Substitutions in a nanobody against a Bacillaceae ACT domain protein

The target is an ACT domain-containing protein from Bacillaceae, or possibly one domain of it. Its sequence is: MGSACLNFNIRTQFTFTVSDRDLSRILNGLAEESVNINGYFQTLAGKTFNFVRMVVGTSEEERERDIRAVRKVMKHIGVRYKENQVIQLLDSISGVPGQINAIFDTLWCKMQVRAVYLGEDSTIYLDVSNIGYAIRLLSEENPPRCLDV

The binder is a 124-residue nanobody, which starts as: QVQLVESGGGLVQAGDSLRLACAASGILSGLQQIGWFRQAPGKEREYIARIITAVDLEYYADSVKGRYTISRDNAKNTAYLQMNSLKPEDTANYYCAANRHIRARVGSENYDYWGQGTQVTVSS

Predicted complex (target, then binder):
């Protein structure tokens, strides 16, 4: 179980909690701005709101124009949101089944893993408390596993 | 297209310090990783250090850890390698390199763009 991910990017994640109506307005606004959504996670927050994590752009890169478009749409609607940096794990040449369990079991005893979710083109997004340490560990061929400690 | 040009090499004495610069032209905002390598005559190109540009995280090879510092200045489109406590075995041609992605492996084959190198010679 060496490194599951040979290539990474750092991406901007937007997080927000919104009503169904405001979520529809956000998604329509992004479509009107020709902004692609690459990573997307949506779940209920309580009974009537949606908690969302979102990464925009292509699988290859984050474009400043897309980031500005998200900020514009959110401001126009009046939605409160947060931005933070997340790790995007790109497919390696030797793709490995069970990548999520290897990633999680490398990190959970060493830092807070806030989220793990899939993006387009088999990418994986990680929201963690220590990006530098996470990149170092995930770059090792045989990083120590949390269950083995 | 990205072009990288190193500068700041020269002849110094053991124990001296030297600062190398790597000037980039073209689209710099798409580069996620900048690294430094060196190559002594008759040897393989050796990884020295890298910086993850979005978060300014620095990584170093054991051979230079504690003596070298990598940094960057986005306003000048320039990366730097500060080399302290130089030894004769640090004599080499020094190259900067860059990628659009952060690569888990650090070998020279994992870098997309390269400079032409700048010579550092450390005399005893």
């Amino acid at each position: 179980m060496g490194s599951a991910c040979l290539n990474f990017n750092i991406r901007t994640q937007f997080t927000f909690t919104v009503s169904d109506r405001d979520l529809s307005r956000i998604l329509n606004g992004l479509a009107e701005e020709s902004v692609n959504i690459n990573g997307y996670f949506q779940t209920l927050a309580g009974k009537t709101f949606n908690f969302v994590r979102m990464v925009v752009g292509t699988s290859e890169e984050e474009r400043e124009r897309d980031i500005r478009a998200v900020r514009k749409v959110m401001k126009h609607i009046g939605v409160r949101y947060k931005e933070n940096q997340v790790i995007q794990l790109l497919d390696s040449i030797s793709g490995v089944p069970g990548q999520i369990n290897a990633i999680f079991d490398t990190l959970w005893c060493k830092m807070q893993v806030r989220a793990v979710y899939l993006g387009e083109d088999s990418t994986i997004y990680l929201d963690v408390s220590n990006i530098g340490y996470a990149i170092r560990l995930l770059s090792e061929e045989n990083p120590p596993r949390c269950l083995d400690v | 297209q990205v072009q990288l040009v190193e500068s700041g090499g020269g002849l110094v004495q053991a124990g001296d310090s030297l600062r190398l610069a790597c000037a980039a032209s073209g689209i710099l905002s798409g580069l996620q990783q900048i690294g430094w390598f060196r190559q002594a005559p008759g040897k393989e190109r050796e990884y020295i250090a890298r910086i993850i540009t979005a978060v300014d995280l620095e990584y170093y090879a054991d051979s230079v850890k504690g003596r070298y510092t990598i940094s960057r200045d986005n306003a000048k489109n320039t990366a730097y390698l500060q080399m302290n406590s130089l030894k004769p075995e640090d004599t080499a041609n020094y190259y900067c390199a860059a990628n659009r992605h952060i690569r888990a492996r650090v070998g020279s084959e994992n870098y997309d763009y390269w400079g032409q190198g700048t010579q550092v010679t450390v005399s005893s």

The target site centres on an N-terminal loop and strand, Ser3 to Thr12, flanked by a mostly acidic stretch from Glu60 to Glu64 and a helix spanning Ile131 to Ser139. Numbering is sequential along each chain, with no antibody scheme.

All structures and binding effects here come from computation rather than experiment. Every substitution is in the binder, and each mutant is compared with the parent sequence, meaning the best design up to that point.

1. Is the mutant with Tyr59→Phe, Arg100→Ser, Ile102→Val and Arg103→Asp a stronger or weaker binder than the parent sequence? Prediction: Weaker. In the parent's CDR3, Ile102 pairs its backbone with target Phe8 and rests against Phe8, Asn9 and Ile10, while Arg103 hydrogen-bonds to target Asn7. Disturbing this strand contact is a plausible cause, but the mutant has no reliable modelled pose, so its contacts are unknown.

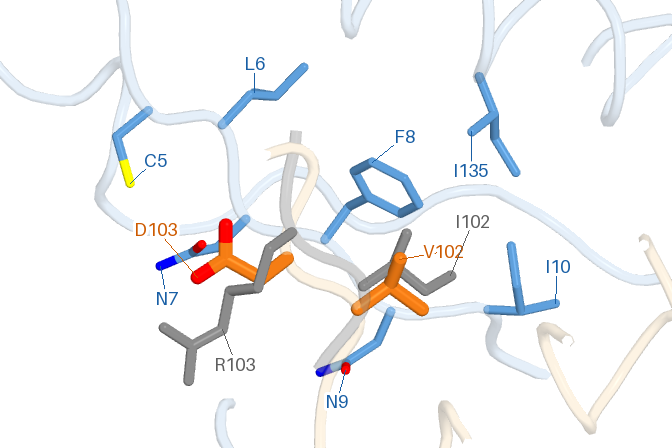
Ile102→Val and Arg103→Asp beside target Cys5 to Ile10, with old side chains gray, new ones orange and target residues blue. Here and below, any dashes link polar atoms that lie close in one sampled model; only those that persist from model to model count as bonds in the text.

2. Imagine a mutant that differs from the parent sequence only by Ile102→Val and Arg103→Ile. How would its affinity compare? Prediction: Lower. It cannot be placed on the target with confidence. Valine offers the target strand one carbon fewer, and an isoleucine side chain cannot hydrogen-bond to target Asn7, so either substitution could be responsible.

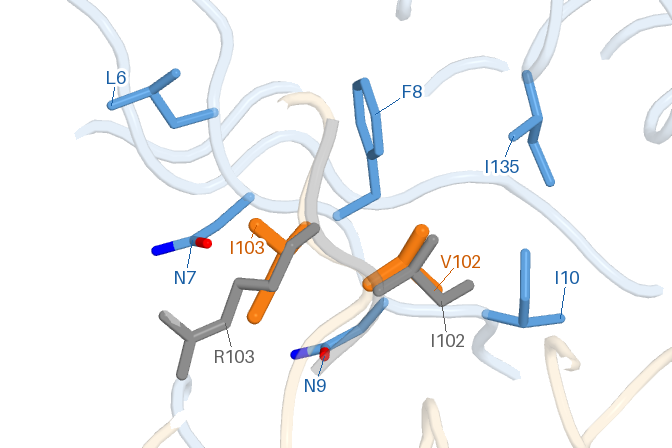
Ile102→Val and Arg103→Ile with target Leu6 to Ile10 and Ile135.

3. Does binding rise after Tyr59→Phe and Ile102→Arg? Prediction: No, it falls. The first substitution removes a hydroxyl from the ring lying against target Arg136. The second brings a charge beside nonpolar target Phe8 and Ile10, which seems unfavorable, though no dependable structure confirms it.

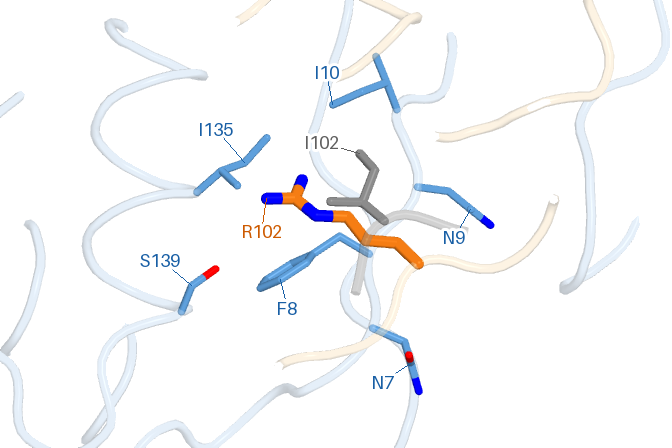
Ile102→Arg laid onto the parent's pose, near target Phe8, Ile10 and Ile135.

4. Do Arg50→Met, Leu57→Tyr, Tyr59→Arg and Ala104→Gly make a stronger or weaker binder? Prediction: Weaker. Arg50 has no lasting target contact, but Leu57 and Tyr59 lie on the target helix, and Ala104 pairs its backbone with target Leu6. The new pose is uncertain. Arginine might be repelled by target Arg136, and glycine might loosen the pairing.

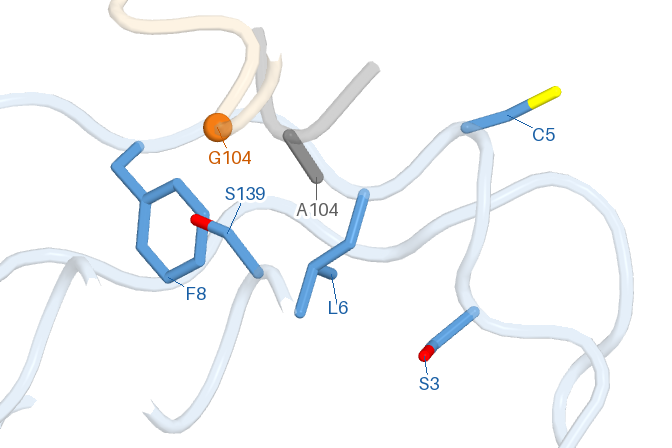
Ala104→Gly among target Leu6, Phe8 and Ser139.

5. Suppose the parent sequence takes Leu28→Phe, Arg103→Ser, Ala104→Ser and Arg105→Lys. How would its affinity compare? Prediction: Higher, and this mutant becomes the parent sequence. Ser104 keeps the backbone pairing with target Leu6, adds a hydrogen bond to that backbone and now meets target Phe8. Where Arg105 leaned on target Leu6, Lys105 lies against target Cys5, bonds to the backbone of Ser3 and forms a salt bridge with Glu141. These gains may outweigh the bond to target Asn7 lost at position 103. Residue 28 has no steady contact before or after.

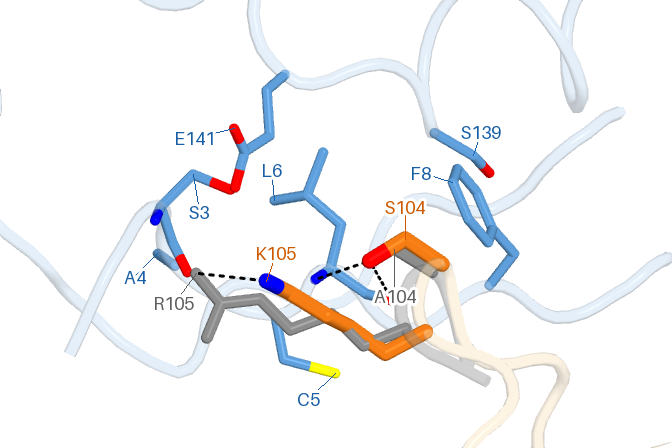
Ala104→Ser and Arg105→Lys with target Ser3, Cys5, Leu6 and Glu141.

6. Does binding rise after Tyr59→Arg, Arg100→Asp, Ile102→Tyr and Ser104→Arg? Prediction: No, it falls sharply. No trustworthy pose emerges. Ser104 sits among target Leu6, Phe8 and Ser139, where arginine probably lacks room, and Asp100 would put a negative charge near target Glu61. Neither effect is isolated here.

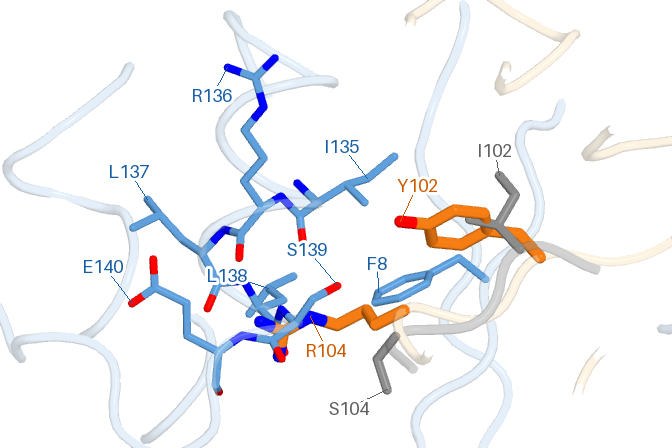
Ser104→Arg and Ile102→Tyr laid onto the parent's pose, by target Phe8 and Ile135 to Glu140.

7. Is the mutant with Tyr59→Thr, Arg100→Leu, Ile102→Arg and Lys105→Gly stronger or weaker than the parent sequence? Prediction: Much weaker. Arginine again replaces a hydrophobic contact with the target strand, and glycine cannot reproduce the Lys105 salt bridge to target Glu141. With the mutant's placement unresolved, both are only possible causes.

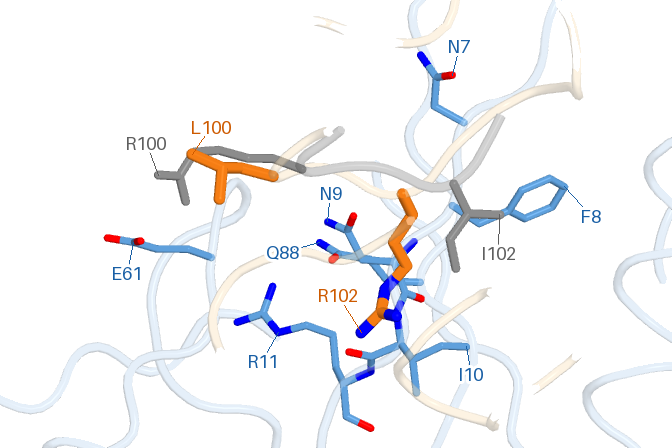
Ile102→Arg and Arg100→Leu laid onto the parent's pose, near target Phe8, Asn9 and Glu61.

8. Imagine changing only Ser103→Asn and Lys105→Leu. How would affinity compare? Prediction: Far lower. Ser103 merely brushes target Cys5 to Phe8, whereas Lys105 makes polar links to target Ser3 and Glu141 that a leucine side chain cannot. Losing these may matter, or asparagine may fit poorly; the modelled complex is too uncertain to tell.

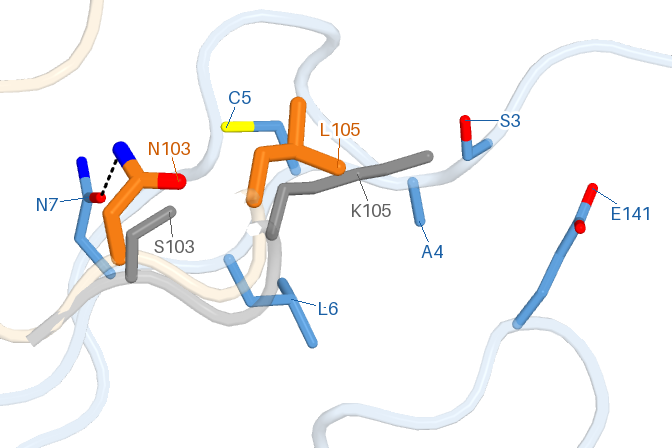
Lys105→Leu and Ser103→Asn beside target Ser3 to Asn7 and Glu141.

9. Does binding rise with Val55→Ile, Leu57→Val, Tyr59→Phe and Ser104→Glu? Prediction: No, it drops steeply. The CDR2 substitutions are conservative, although Val55 touches target Ile10 and Gln85, and Tyr59 now bonds to the backbone of target Gly132. Glutamate is longer than serine and a poor donor for the backbone of target Leu6, making it a suspect, but no credible pose is available to check.

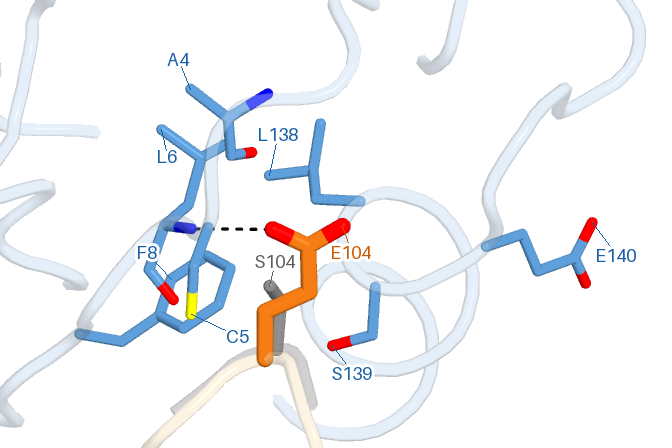
Ser104→Glu among target Leu6, Phe8, Ser139 and Glu140.

10. Is the Tyr59→Arg, Ser104→Gly mutant a stronger or weaker binder? Prediction: Much weaker. It finds no convincing position on the target. Replacing Tyr59 probably disturbs its contacts with target Gly132 and Arg136, while glycine removes the side chain next to target Leu6 and makes the loop more flexible.

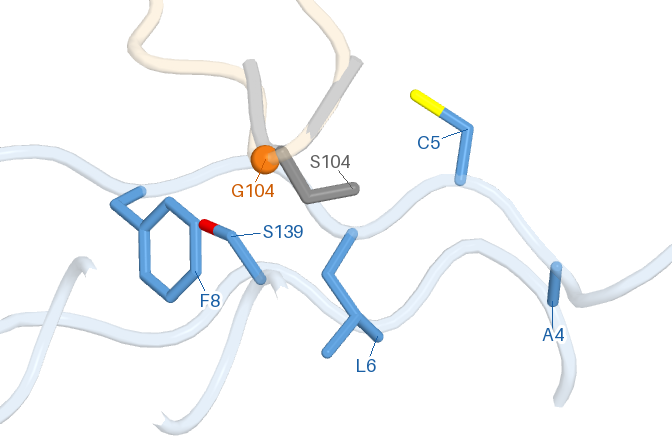
Ser104→Gly laid onto the parent's pose, with target Leu6, Phe8 and Ser139.

11. Consider a mutant carrying Gln32→Leu, Tyr59→Asp, His101→Tyr and Ser103→Phe. How would its affinity compare with the parent's? Prediction: Far lower. Gln32, Tyr59 and His101 hydrogen-bond to target Ile10, Gly132 and Asn9 respectively, so polar contacts in every CDR are at risk together. Which of them survive is unclear, as the pose is unreliable.

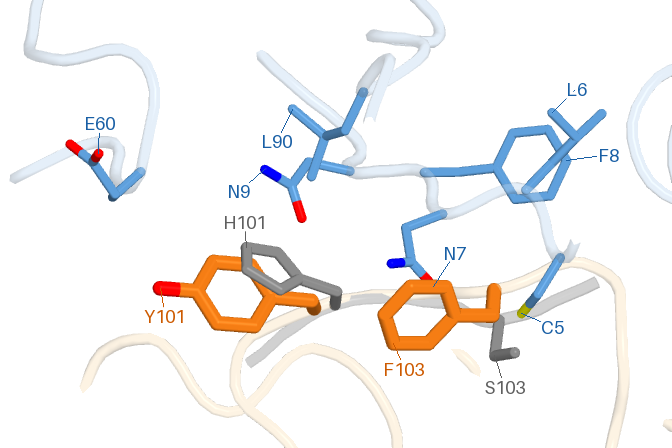
His101→Tyr and Ser103→Phe laid onto the parent's pose, near target Asn7, Asn9 and Leu90.

12. Does binding rise after His101→Asn and Tyr111→Phe? Prediction: Yes, it rises, and both substitutions join the parent sequence. Like histidine, Asn101 bonds to target Asn9 and rests on Leu90, while neither residue at 111 holds a target contact, so local contacts do not explain the gain. A shift in seating might: Ile52 now meets target Phe8 and Ser103 bonds to target Asn7, although Tyr59 loses its helix contacts and Ile102 leaves target Ile10.

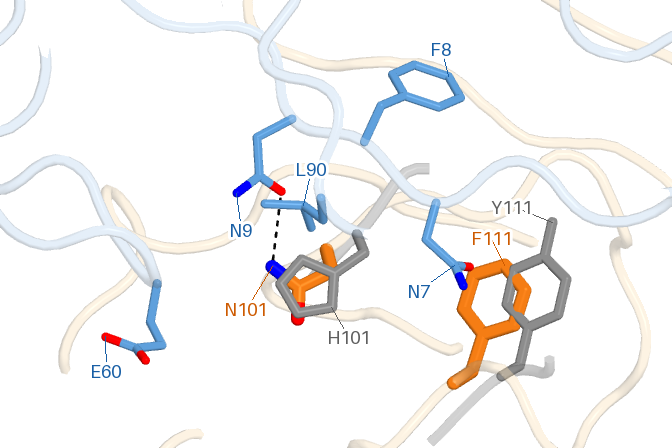
His101→Asn and Tyr111→Phe with target Asn9, Glu60 and Leu90.

13. Do Ser29→Asn, Ile102→Val, Ser104→Gly and Lys105→Arg give a stronger or weaker binder? Prediction: Much weaker. Ser29 has no stable target partner in the parent, but Ile102, Ser104 and Lys105 lie against target Phe8, Leu6 and Cys5 respectively. Trimming both backbone-paired residues may loosen this segment, though the mutant yields no clear pose.

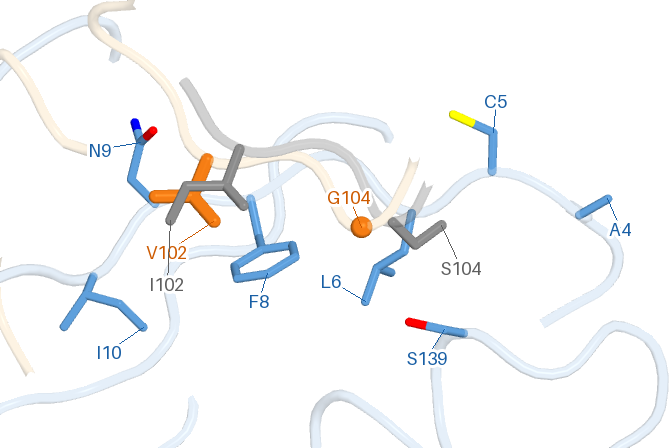
Ser104→Gly and Ile102→Val laid onto the parent's pose, beside target Leu6 and Phe8.

14. Imagine the parent sequence altered only by Ser103→Met and Lys105→Asp. How would its affinity compare? Prediction: Far lower. Met103 lies against target Cys5 and Asn7 but lacks serine's hydrogen bond to Asn7. Asp105 still touches target Cys5, with the opposite charge. Elsewhere, Tyr59 regains the target helix and Asn101 reaches target Asn7, while Ile52 loses target Phe8. The missing bond or the charge reversal may cost more than the new contacts return.

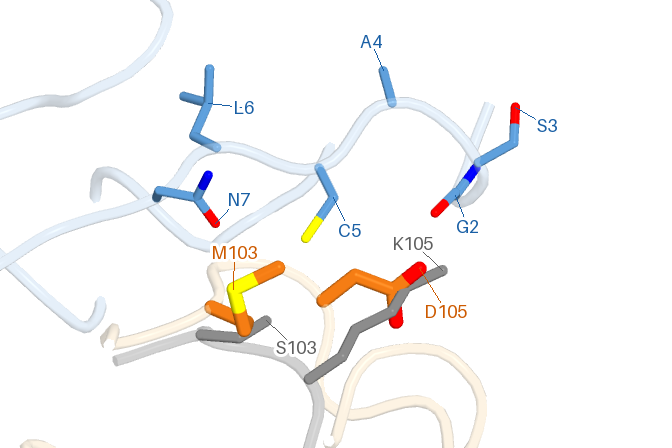
Ser103→Met and Lys105→Asp alongside target Gly2 to Asn7.

15. Does binding rise after Ile102→Leu and Ser103→Trp? Prediction: No, it falls a long way. Leucine lacks the β-branching that may help Ile102 hold a strand shape against target Phe8, and tryptophan is unlikely to mimic serine's bond to target Asn7. Both ideas rest on the parent, since the mutant's pose is doubtful.

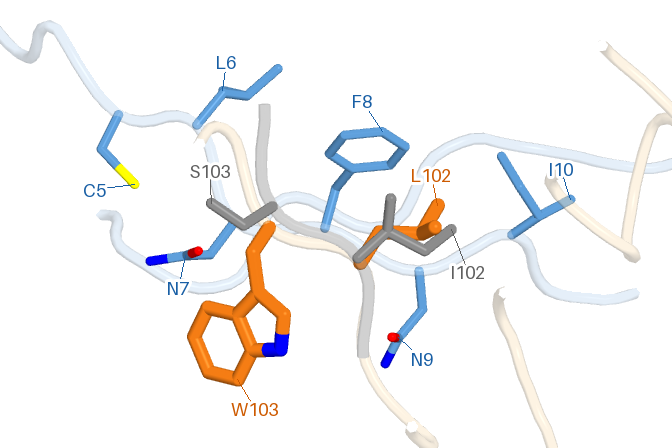
Ile102→Leu and Ser103→Trp laid onto the parent's pose, along target Cys5 to Ile10.

16. Is the Leu57→Ile, Ile102→Phe mutant stronger or weaker than the parent sequence? Prediction: Much weaker. Leu57 sits against target Gly132 and Ile102 against target Phe8. Both positions stay hydrophobic, yet no well-defined complex results, suggesting that shape matters at one or both.

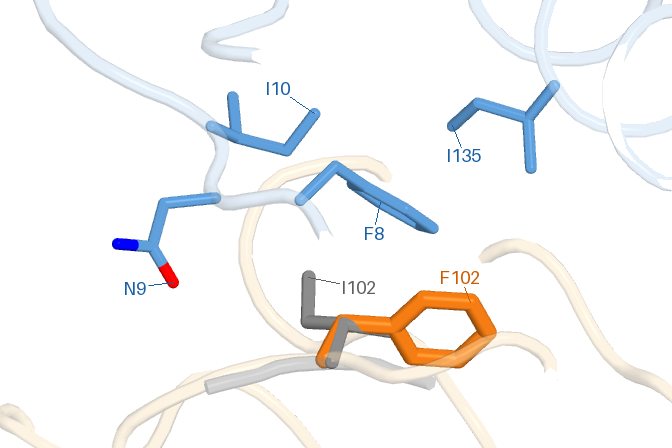
Ile102→Phe among target Phe8, Asn9, Ile10 and Ile135.

17. Suppose the only differences are Gly30→Arg and Asn110→Tyr. How would affinity compare? Prediction: Higher, and both are kept. Neither old residue holds a target contact. Arg30, in CDR1, hydrogen-bonds to target Thr12, Gln85 and the backbone of Ile10, and engages target Glu62 through a salt bridge and backbone pairing. Nearby, Phe28, Ser29 and Gln32 gain contacts with target Glu64, Glu61 and Ile10 respectively, although Asn101 loses its bond to target Asn9. Tyr110 only grazes target Cys5, so the contacts suggest a benefit from CDR1, but neither substitution is tested alone.

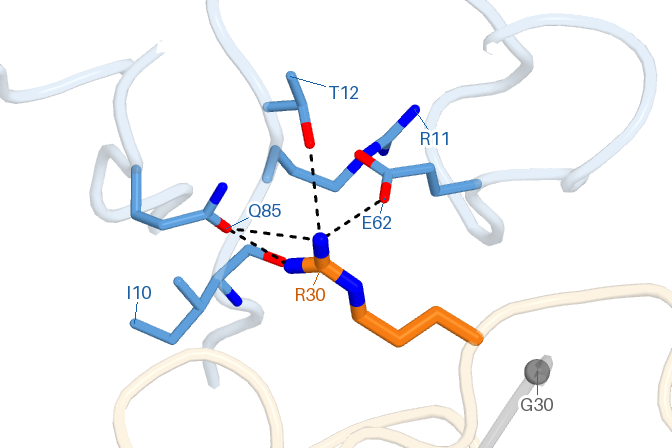
Gly30→Arg with target Ile10, Thr12, Glu62 and Gln85.

Mutant 17 is the best design overall and is predicted to bind far better than the start. It carries Leu28→Phe, Gly30→Arg, His101→Asn, Arg103→Ser, Ala104→Ser, Arg105→Lys, Asn110→Tyr and Tyr111→Phe. Its sequence is: QVQLVESGGGLVQAGDSLRLACAASGIFSRLQQIGWFRQAPGKEREYIARIITAVDLEYYADSVKGRYTISRDNAKNTAYLQMNSLKPEDTANYYCAANRNISSKVGSEYFDYWGQGTQVTVSS

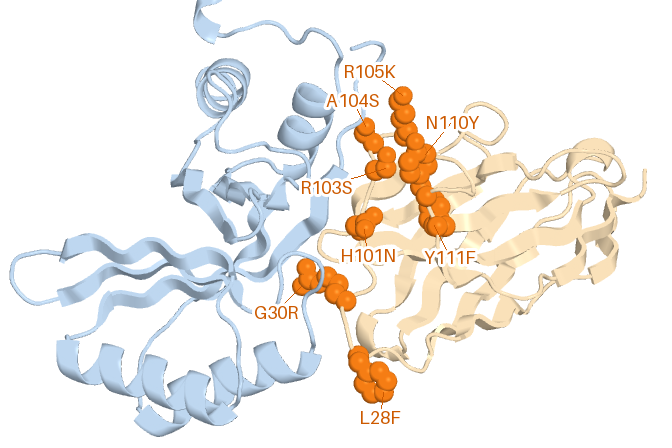
The whole final complex, with the target pale blue, the binder pale orange and side chains that differ from the start as orange spheres.

The predictions favor a binder whose CDR3 runs along the target's N-terminal segment, pairing the backbones of positions 102 and 104 with target Phe8 and Leu6. They favor isoleucine at 102, a small hydrogen-bonding serine at 104, a serine at 103 that can reach target Asn7, and lysine at 105 beside target Ser3 and Cys5. Position 101 accepts histidine or asparagine.

Around this core, they favor positive and polar side chains facing the acidic stretch, with Arg30 at target Glu62, and Arg100 and Ser29 at target Glu61. Gln32 holds the backbone of target Ile10, while Ile52, Ala54, Val55 and Leu57 supply nonpolar packing from CDR2.

The predictions discourage replacing Ile102, even with valine or leucine, and placing glycine or a long charged residue at 104. Mutants with hydrophobic residues at 103, or with glycine, leucine or aspartate at 105, also fare worse. So does every mutant that replaces Tyr59, although that residue has no steady contact in the final complex. Because substitutions always come in groups, each single-position preference remains an inference.